A nanobody against a Bacteroidota single-stranded DNA-binding protein

A tryptophan on a beta strand marked the site on this target, a single-stranded DNA-binding protein from Bacteroidota. Structures and binding effects alike were computed rather than measured, with each design judged by a model's score for its interface.

Target sequence: MMTTKNKVQLIGRMGMNPELNTLPTGTKMTKFSLAVNEGYKNSQGEFVKQTFWFNLVAWGKTAEAIVKNFEKGSEVAIEGKLQSHEYADKEGIKRRTIDILVSQIEKYESPEPKVAPVEFM

Starting nanobody: QVQLQESGGGLVQPGGSLRLSCAASGSINSGDFVGWYRQAPGKQREPVAISSSYGPEKYAEPVKGRFTISRDNAQNKVYLQMNSLKPEDTAVYYCWLFDFHDNTVSWGQGTQVTVSS

Computed backbone of the complex, before any changes:
């Protein structure tokens, strides 16, 4: 019962409406971006927010469910793994990207209201 | 958009073998999907084989164990080795490429395979 050593868990907001693409074989896929916000207090006690963007890919029934149930701004919890891809751009230059292959996705229901970071006025 | 050109088709007796080749005018990248379709007279196009970096090669049931897809990304080529050919394999064979980066599909012109005595 070996576990994989390539696992990602993220909570974030979708940066776009996902669109369903169909390969010639009939296989479904979707790609979308996920904004993950992380916050910390700086040395002055101020809440500072950082946003990290990730590229997500889903296949098959997962792709169909994502397109059906979620839209830009949807807050979701995802589970998946990292994958890297190499491609040549239109100038022939080799590029690399890192994508997250989604295995699980669900709507995230935050238990706490969002707090505005205006602590110093 | 990548241009694709098939070759290697022809007339062969039942039980024979052919190797189809598909040359791409541009890069075939590791994330791209490549595959083969075929269209027999009076029938719709049907999938034959698919290759990707996201899993093992997949084959249509009628060709499993007889056909093998392979790819050479360094030479921008895709191959279909067809063994134990049957008359029902008679069709025009098309290669295709799904560009993972821009979500576009390219199709080749097709090459005729005829299996008959």
């Amino acid at each position: 019962m070996m576990t994989t050593k390539n696992k990602v868990q993220l909570i974030g907001r979708m940066g776009m409406n996902p669109e369903l693409n169909t390969l010639p074989t009939g296989t479904k896929m979707t790609k979308f971006s996920l904004a993950v916000n992380e916050g910390y207090k700086n040395s002055q006690g101020e809440f500072v927010k950082q946003t990290f963007w990730f590229n997500l890919v889903a296949w098959g029934k997962t792709a169909e469910a994502i397109v059906k149930n979620f839209e830009k701004g949807s807050e979701v919890a995802i589970e998946g793994k990292l994958q890297s891809h190499e491609y040549a751009d239109k100038e022939g230059i080799k590029r690399r990207t890192i994508d997250i292959l989604v295995s699980q996705i669900e709507k995230y229901e935050s238990p706490e209201p969002k707090v505005a970071p205006v602590e110093f006025m | 958009q990548v241009q694709l050109q098939e070759s290697g088709g022809g007339l062969v007796q039942p039980g024979g073998s052919l190797r189809l080749s598909c040359a791409a005018s541009g890069s075939i990248n590791s994330g791209d999907f490549v595959g083969w379709y075929r269209q027999a007279p009076g029938k719709q196009r049907e999938p034959v084989a698919i290759s990707s970096s996201y899993g093992p090669e997949k084959y249509a049931e009628p060709v499993k164990g007889r056909f093998t897809i392979s790819r050479d990304n360094a030479q921008n080529k895709v191959y279909l080795q067809m063994n134990s050919l049957k008359p029902e394999d008679t069709a025009v064979y098309y290669c295709w490429l799904f560009d993972f980066h821009d979500n576009t599909v390219s199709w080749g012109q097709g090459t005729q395979v005829t299996v008959s005595s």

That tryptophan, target W59, touched binder F33, Y54 and F100, from CDR1, CDR2 and CDR3 respectively. The site also took in the target strand carrying H85, E86 and Y87, and a loop at P24 and T25 that met the nanobody framework. Every mutant was made from the baseline, meaning the best design up to that point, and all edits were in the binder.

Mutant 1. G31K+F100W replaced a CDR1 glycine that grazed target H85 and E86, and a CDR3 ring lying against target M29, K31, V57, W59 and H85. The pair ranked higher and became the baseline. Binder K31 formed a salt bridge with target D99, hydrogen-bonded to T97 and rested on H85. W100 kept target M29, K31 and V57, while binder S53 and Y54 gained hydrogen bonds to target H85 and D99, respectively. Charge pairing plausibly helped, though neither edit was tested alone.

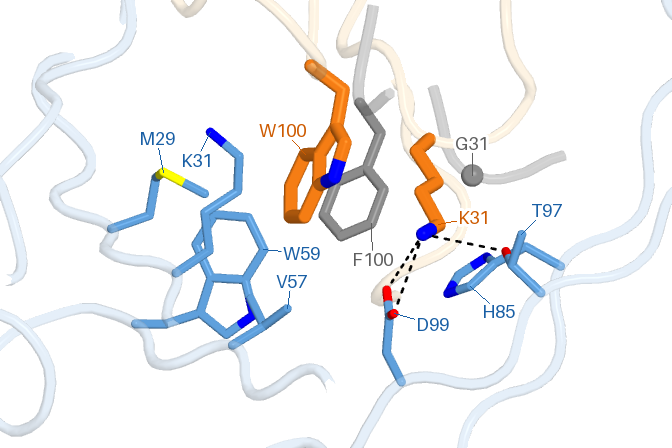
G31K+F100W with target M29, K31, V57, W59, H85, T97 and D99, showing old side chains in gray, new ones in orange and target residues in blue. Each close-up shows one of several predicted models, with close polar atoms joined by dashes; the text goes by what most predictions agree on, which may be fewer bonds.

Mutant 2. K31N+V105F changed the lysine paired with target D99 and a CDR3 valine touching target P24. The mutant ranked far lower and was dropped. It could not be placed reliably on the target, so its contacts were unknown. Loss of the positive charge or crowding at the proline could have been responsible.

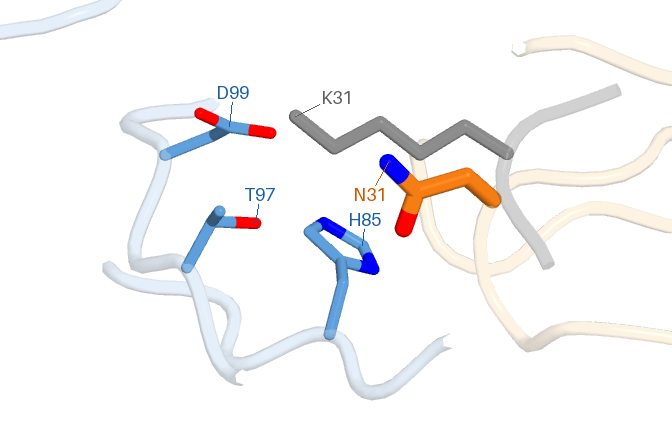
K31N in the binder, with target H85, T97 and D99.

Mutant 3. F33M+V105M put methionines in place of the CDR1 ring on target L23 and W59 and the valine on target P24. The modelled interface deteriorated, and the baseline stood. Both methionines kept those partners, while binder P47 reached target T25 and binder N103 slipped off target N21. The contacts offered no clear explanation.

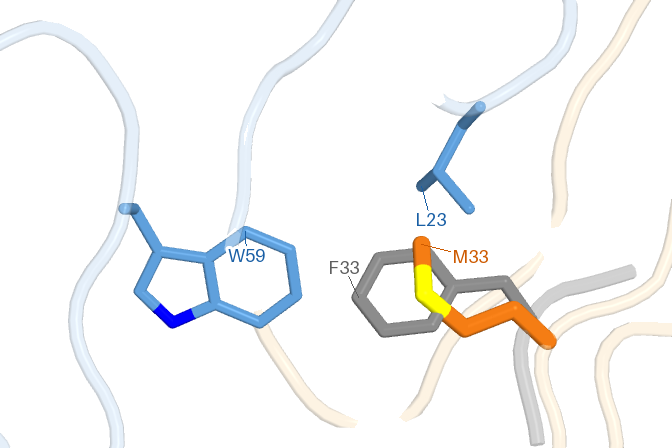
F33M beside target L23 and W59.

Mutant 4. I50R exchanged a CDR2 isoleucine resting on target T25 for a long, charged side chain. The ranking was essentially unchanged, and I50 stayed. Arginine also lay against T25 but formed no salt bridge, suggesting a tolerant position with little use for the charge.

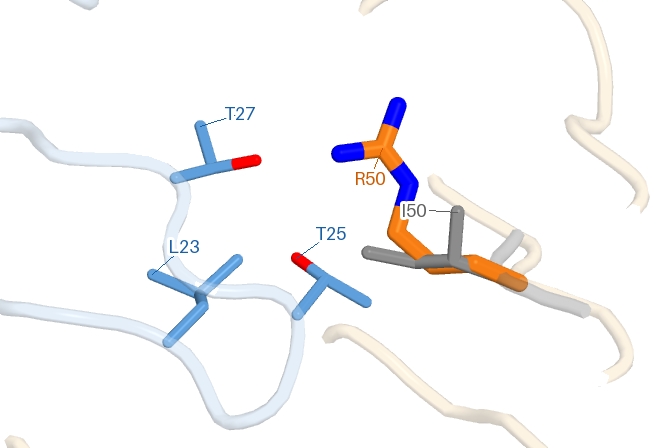
I50R with target L23, T25 and T27.

Mutant 5. S30V altered a CDR1 serine that hydrogen-bonded to the backbone of target E86. This design was superior by the score and became the baseline. Valine gave up that bond and settled against target H85 and Y87, and binder Y54 added packing against target D99. Nonpolar contact with the rings was probably worth more than a hydrogen bond that water could also supply.

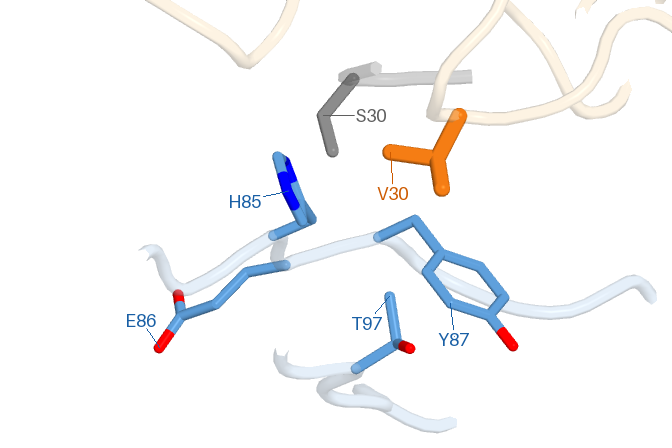
S30V with target H85, E86, Y87 and T97.

Mutant 6. Y54A+N103S shortened a CDR2 tyrosine spanning target V57, W59, Q83, H85 and D99, and a CDR3 asparagine that touched target N21 and hydrogen-bonded to target K31. It ranked much worse and was set aside. No dependable binding geometry emerged. Removing so widely connected a ring was a likely cause, although N103S may have contributed.

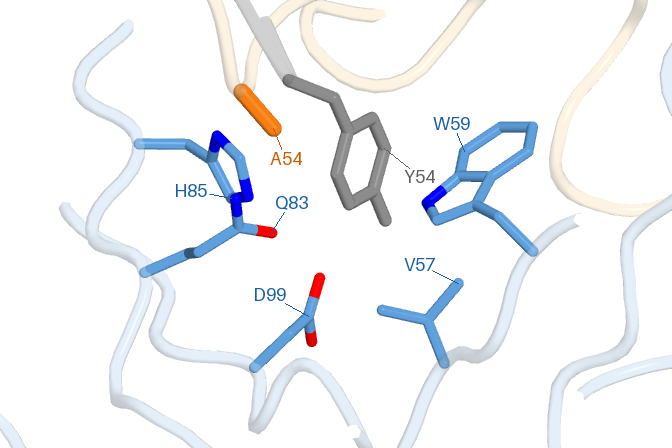
Y54A with target V57, W59, Q83, H85 and D99.

Mutant 7. K31G+F98Y returned the lysine on target H85 and D99 to glycine, and added a hydroxyl to a CDR3 ring touching target N21, L23 and M29. By the score it was far inferior, so the baseline held. Its placement on the target was uncertain. As in mutant 2, the lysine was gone, which cast suspicion on the missing salt bridge without clearing the other edit.

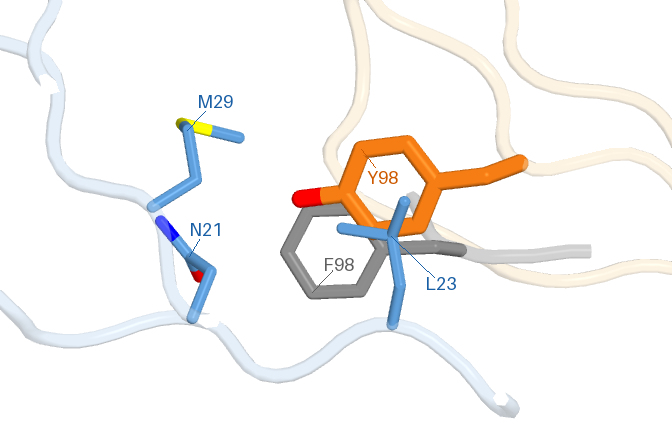
F98Y with target N21, L23 and M29.

Mutant 8. S53L replaced a CDR2 serine that touched and hydrogen-bonded to target H85. It ranked about level with the baseline and was not adopted. Leucine leaned on H85 and bonded to it through the backbone, which may have made the hydroxyl dispensable. Binder V30 and K31 lost touch with H85, while binder N103 gained a hydrogen bond to target E19.

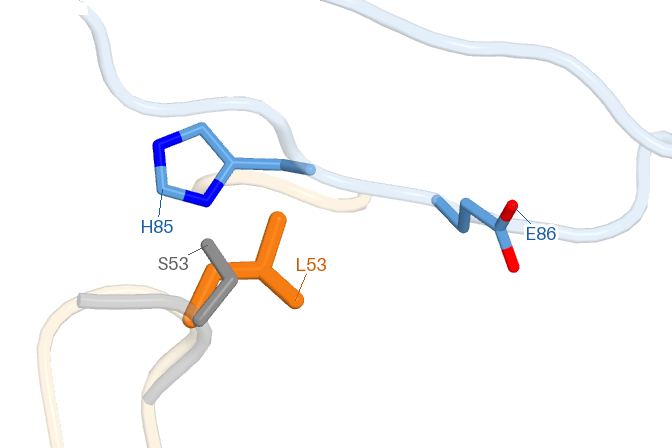
S53L next to target H85 and E86.

Mutant 9. F33L swapped the ring on target L23 and W59 for a smaller, branched side chain. The score hardly moved, and F33 was retained. Leucine kept only W59, so neither aromatic character nor the L23 contact seemed essential at this position.

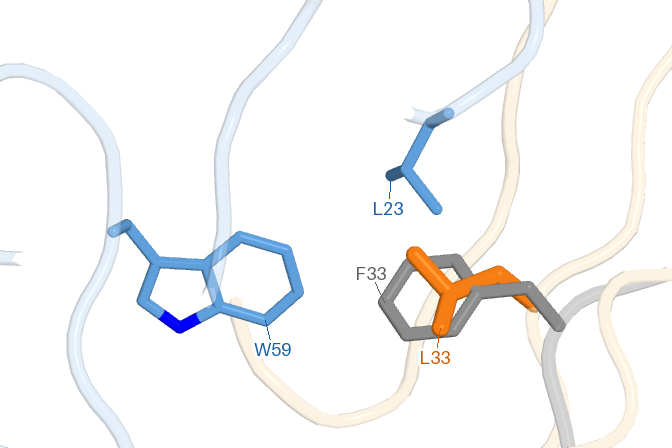
F33L beside target L23 and W59.

Mutant 10. I50Y+W100E changed the isoleucine on target T25 and the tryptophan covering target M29, K31 and V57. The modelled interface deteriorated sharply, and neither edit was kept. Y50 still met T25. E100 formed a salt bridge with target K31 but left M29 and V57. The new charge pair apparently could not replace a ring over that largely nonpolar patch, though a cost from Y50 was not excluded.

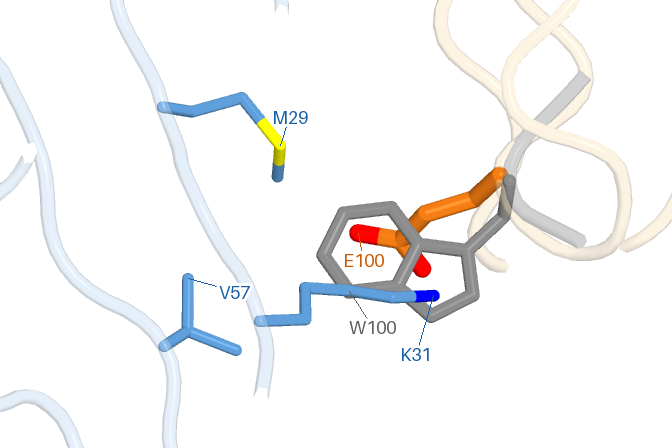
W100E with target M29, K31 and V57.

Mutant 11. G55F+F98Y placed a ring at a CDR2 glycine with no lasting target contact, and a tyrosine at the phenylalanine on target N21, L23 and M29. The modelled interface improved, making this the baseline. F55 lay against target W59, Y98 kept L23 and M29, and binder Y54 gained a backbone hydrogen bond to target Q83. Extra cover for the tryptophan was the likeliest benefit, but the edits were not separated. Y98 was at least tolerated alongside F55, which pointed further toward K31G as the trouble in mutant 7.

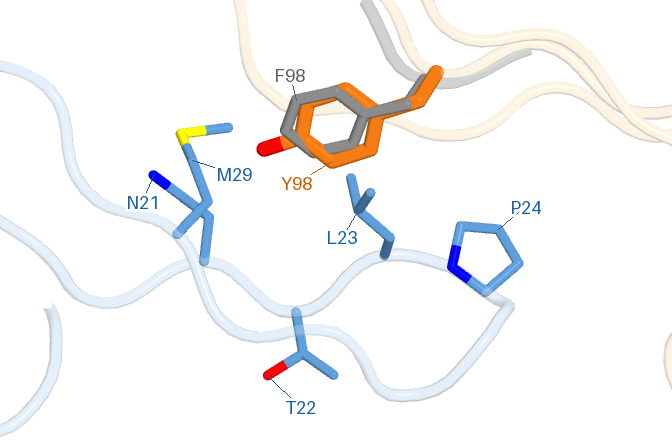
F98Y with target N21, T22, L23, P24 and M29.

Mutant 12. F33M+N103F altered the ring on target L23 and W59 and the asparagine that met target N21 and K31. It ranked far below the baseline and was discarded. M33 kept its partners. F103 touched N21 and K31 without the hydrogen bond to the lysine, and binder Y98 lost target M29. Denying a charged group its polar partner may have been costly, although F33M had also appeared in the lower-ranked mutant 3.

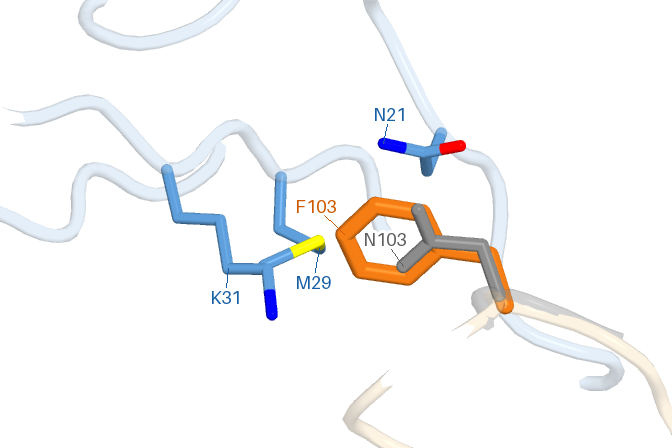
N103F with target N21, M29 and K31.

Mutant 13. V30R+N103S replaced the valine against target H85 and Y87 and the asparagine at target N21 and K31. The result was markedly inferior by the score, leaving the baseline in place. R30 only brushed target E86, while S103 kept the bond to target K31 but not the N21 contact. Binder Y54 and Y98 also shed contacts. Lost packing at position 30 would fit the lesson of mutant 5, though the serine's share remained unknown.

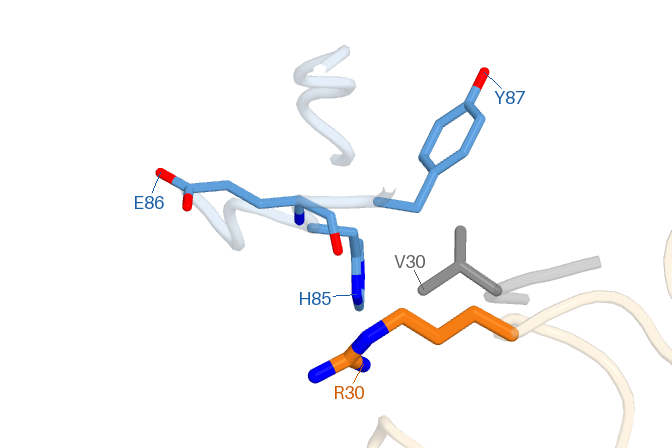
V30R with target H85, E86 and Y87.

Mutant 14. W100Y substituted another aromatic for the tryptophan on target M29, K31 and V57. The two designs ranked about equally, and W100 stayed. Tyrosine lost V57 but preserved the M29 and K31 contacts, including the backbone hydrogen bond. Binder F33 picked up target M29, and binder Y98 reached target P24. Either ring seemed sufficient, perhaps because its neighbours adjusted.

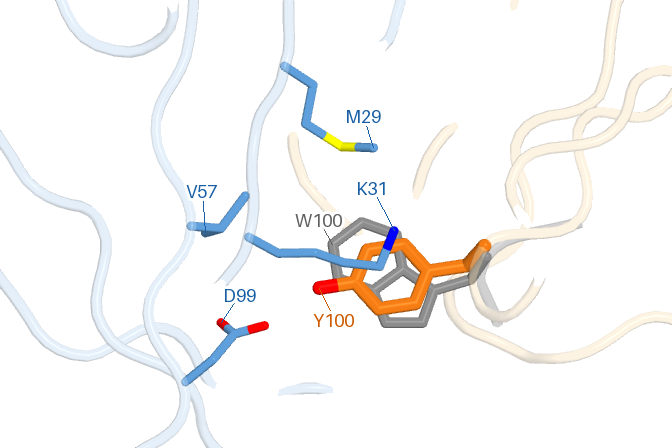
W100Y with target M29, K31, V57 and D99.

Mutant 15. K31R+S53L changed the lysine touching target H85, T97 and D99 and the serine bonded to target H85. The mutant ranked worse and was not carried forward. Arginine kept the D99 salt bridge and hydrogen-bonded to T97 but lacked the lysine's packing, while L53 stayed on H85. Binder Y54 lost its bond to target Q83. Since S53L alone had been neutral on an earlier baseline, the broader arginine tip was the likelier cause, suggesting that shape mattered along with charge.

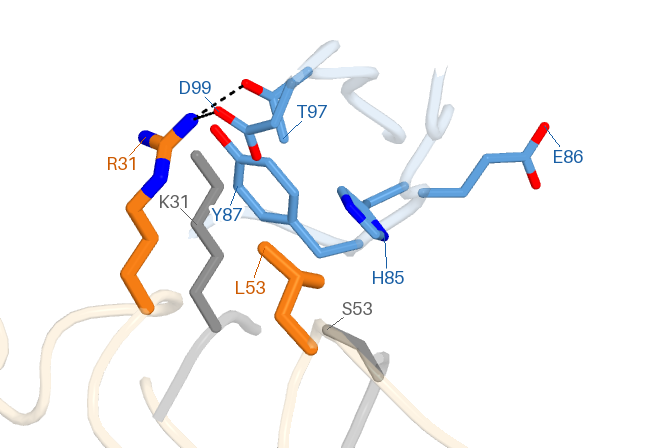
K31R+S53L with target H85, E86, Y87, T97 and D99.

Mutant 16. Y54P put proline in place of the tyrosine that lay across target V57, W59 and H85 and hydrogen-bonded to Q83 and D99. It ranked much lower, and Y54 remained. Proline touched only Q83 and H85, and neither bond survived. This single edit supported a central role for the tyrosine, although proline's rigid backbone, which has no amide hydrogen, may have added its own penalty.

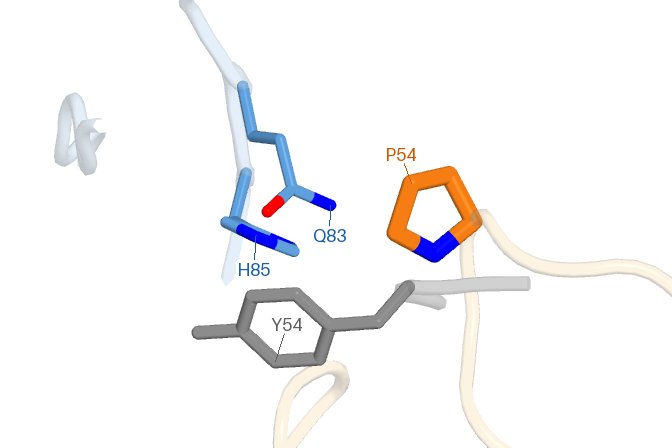
Y54P with target Q83 and H85, the old binder superimposed on the new pose.

The best design overall was mutant 11, which carried S30V+G31K+G55F+F98Y+F100W. It ranked far higher than the starting nanobody, and its interface was predicted with moderate confidence.

Final nanobody: QVQLQESGGGLVQPGGSLRLSCAASGSINVKDFVGWYRQAPGKQREPVAISSSYFPEKYAEPVKGRFTISRDNAQNKVYLQMNSLKPEDTAVYYCWLYDWHDNTVSWGQGTQVTVSS

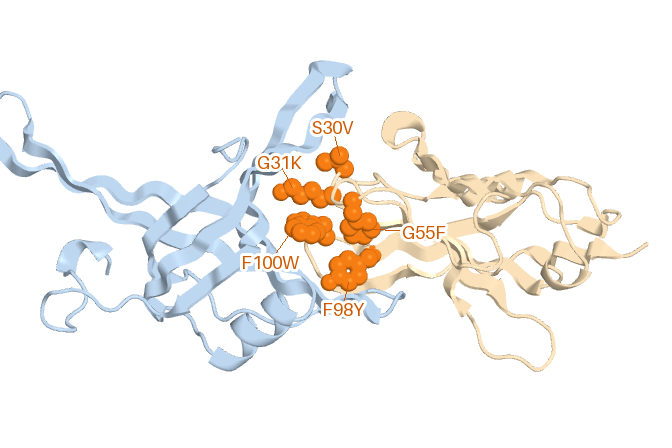
The whole final complex, with the target in pale blue, the binder in pale orange and side chains that differ from the start as orange spheres.

The predictions favored aromatic cover over the target's strands: binder Y54 reaching from W59 to H85 and D99, tryptophan or tyrosine at position 100 over target M29 and K31, and probably F55 against target W59. In CDR1 they favored a compact nonpolar residue at 30, against target H85 and Y87, and a lysine at 31 paired with target D99. Binder N103 supplied a polar partner for target K31, while Y37, W96, V105 and W107 surrounded target P24. Leucine at 33 or 53 and arginine at 50 were tolerated without gain. The predictions disfavored proline at 54 and, on the evidence of paired edits only, alanine at 54, a charge at 30 or 100, methionine at 33, and the replacements tried for binder K31, N103 and V105.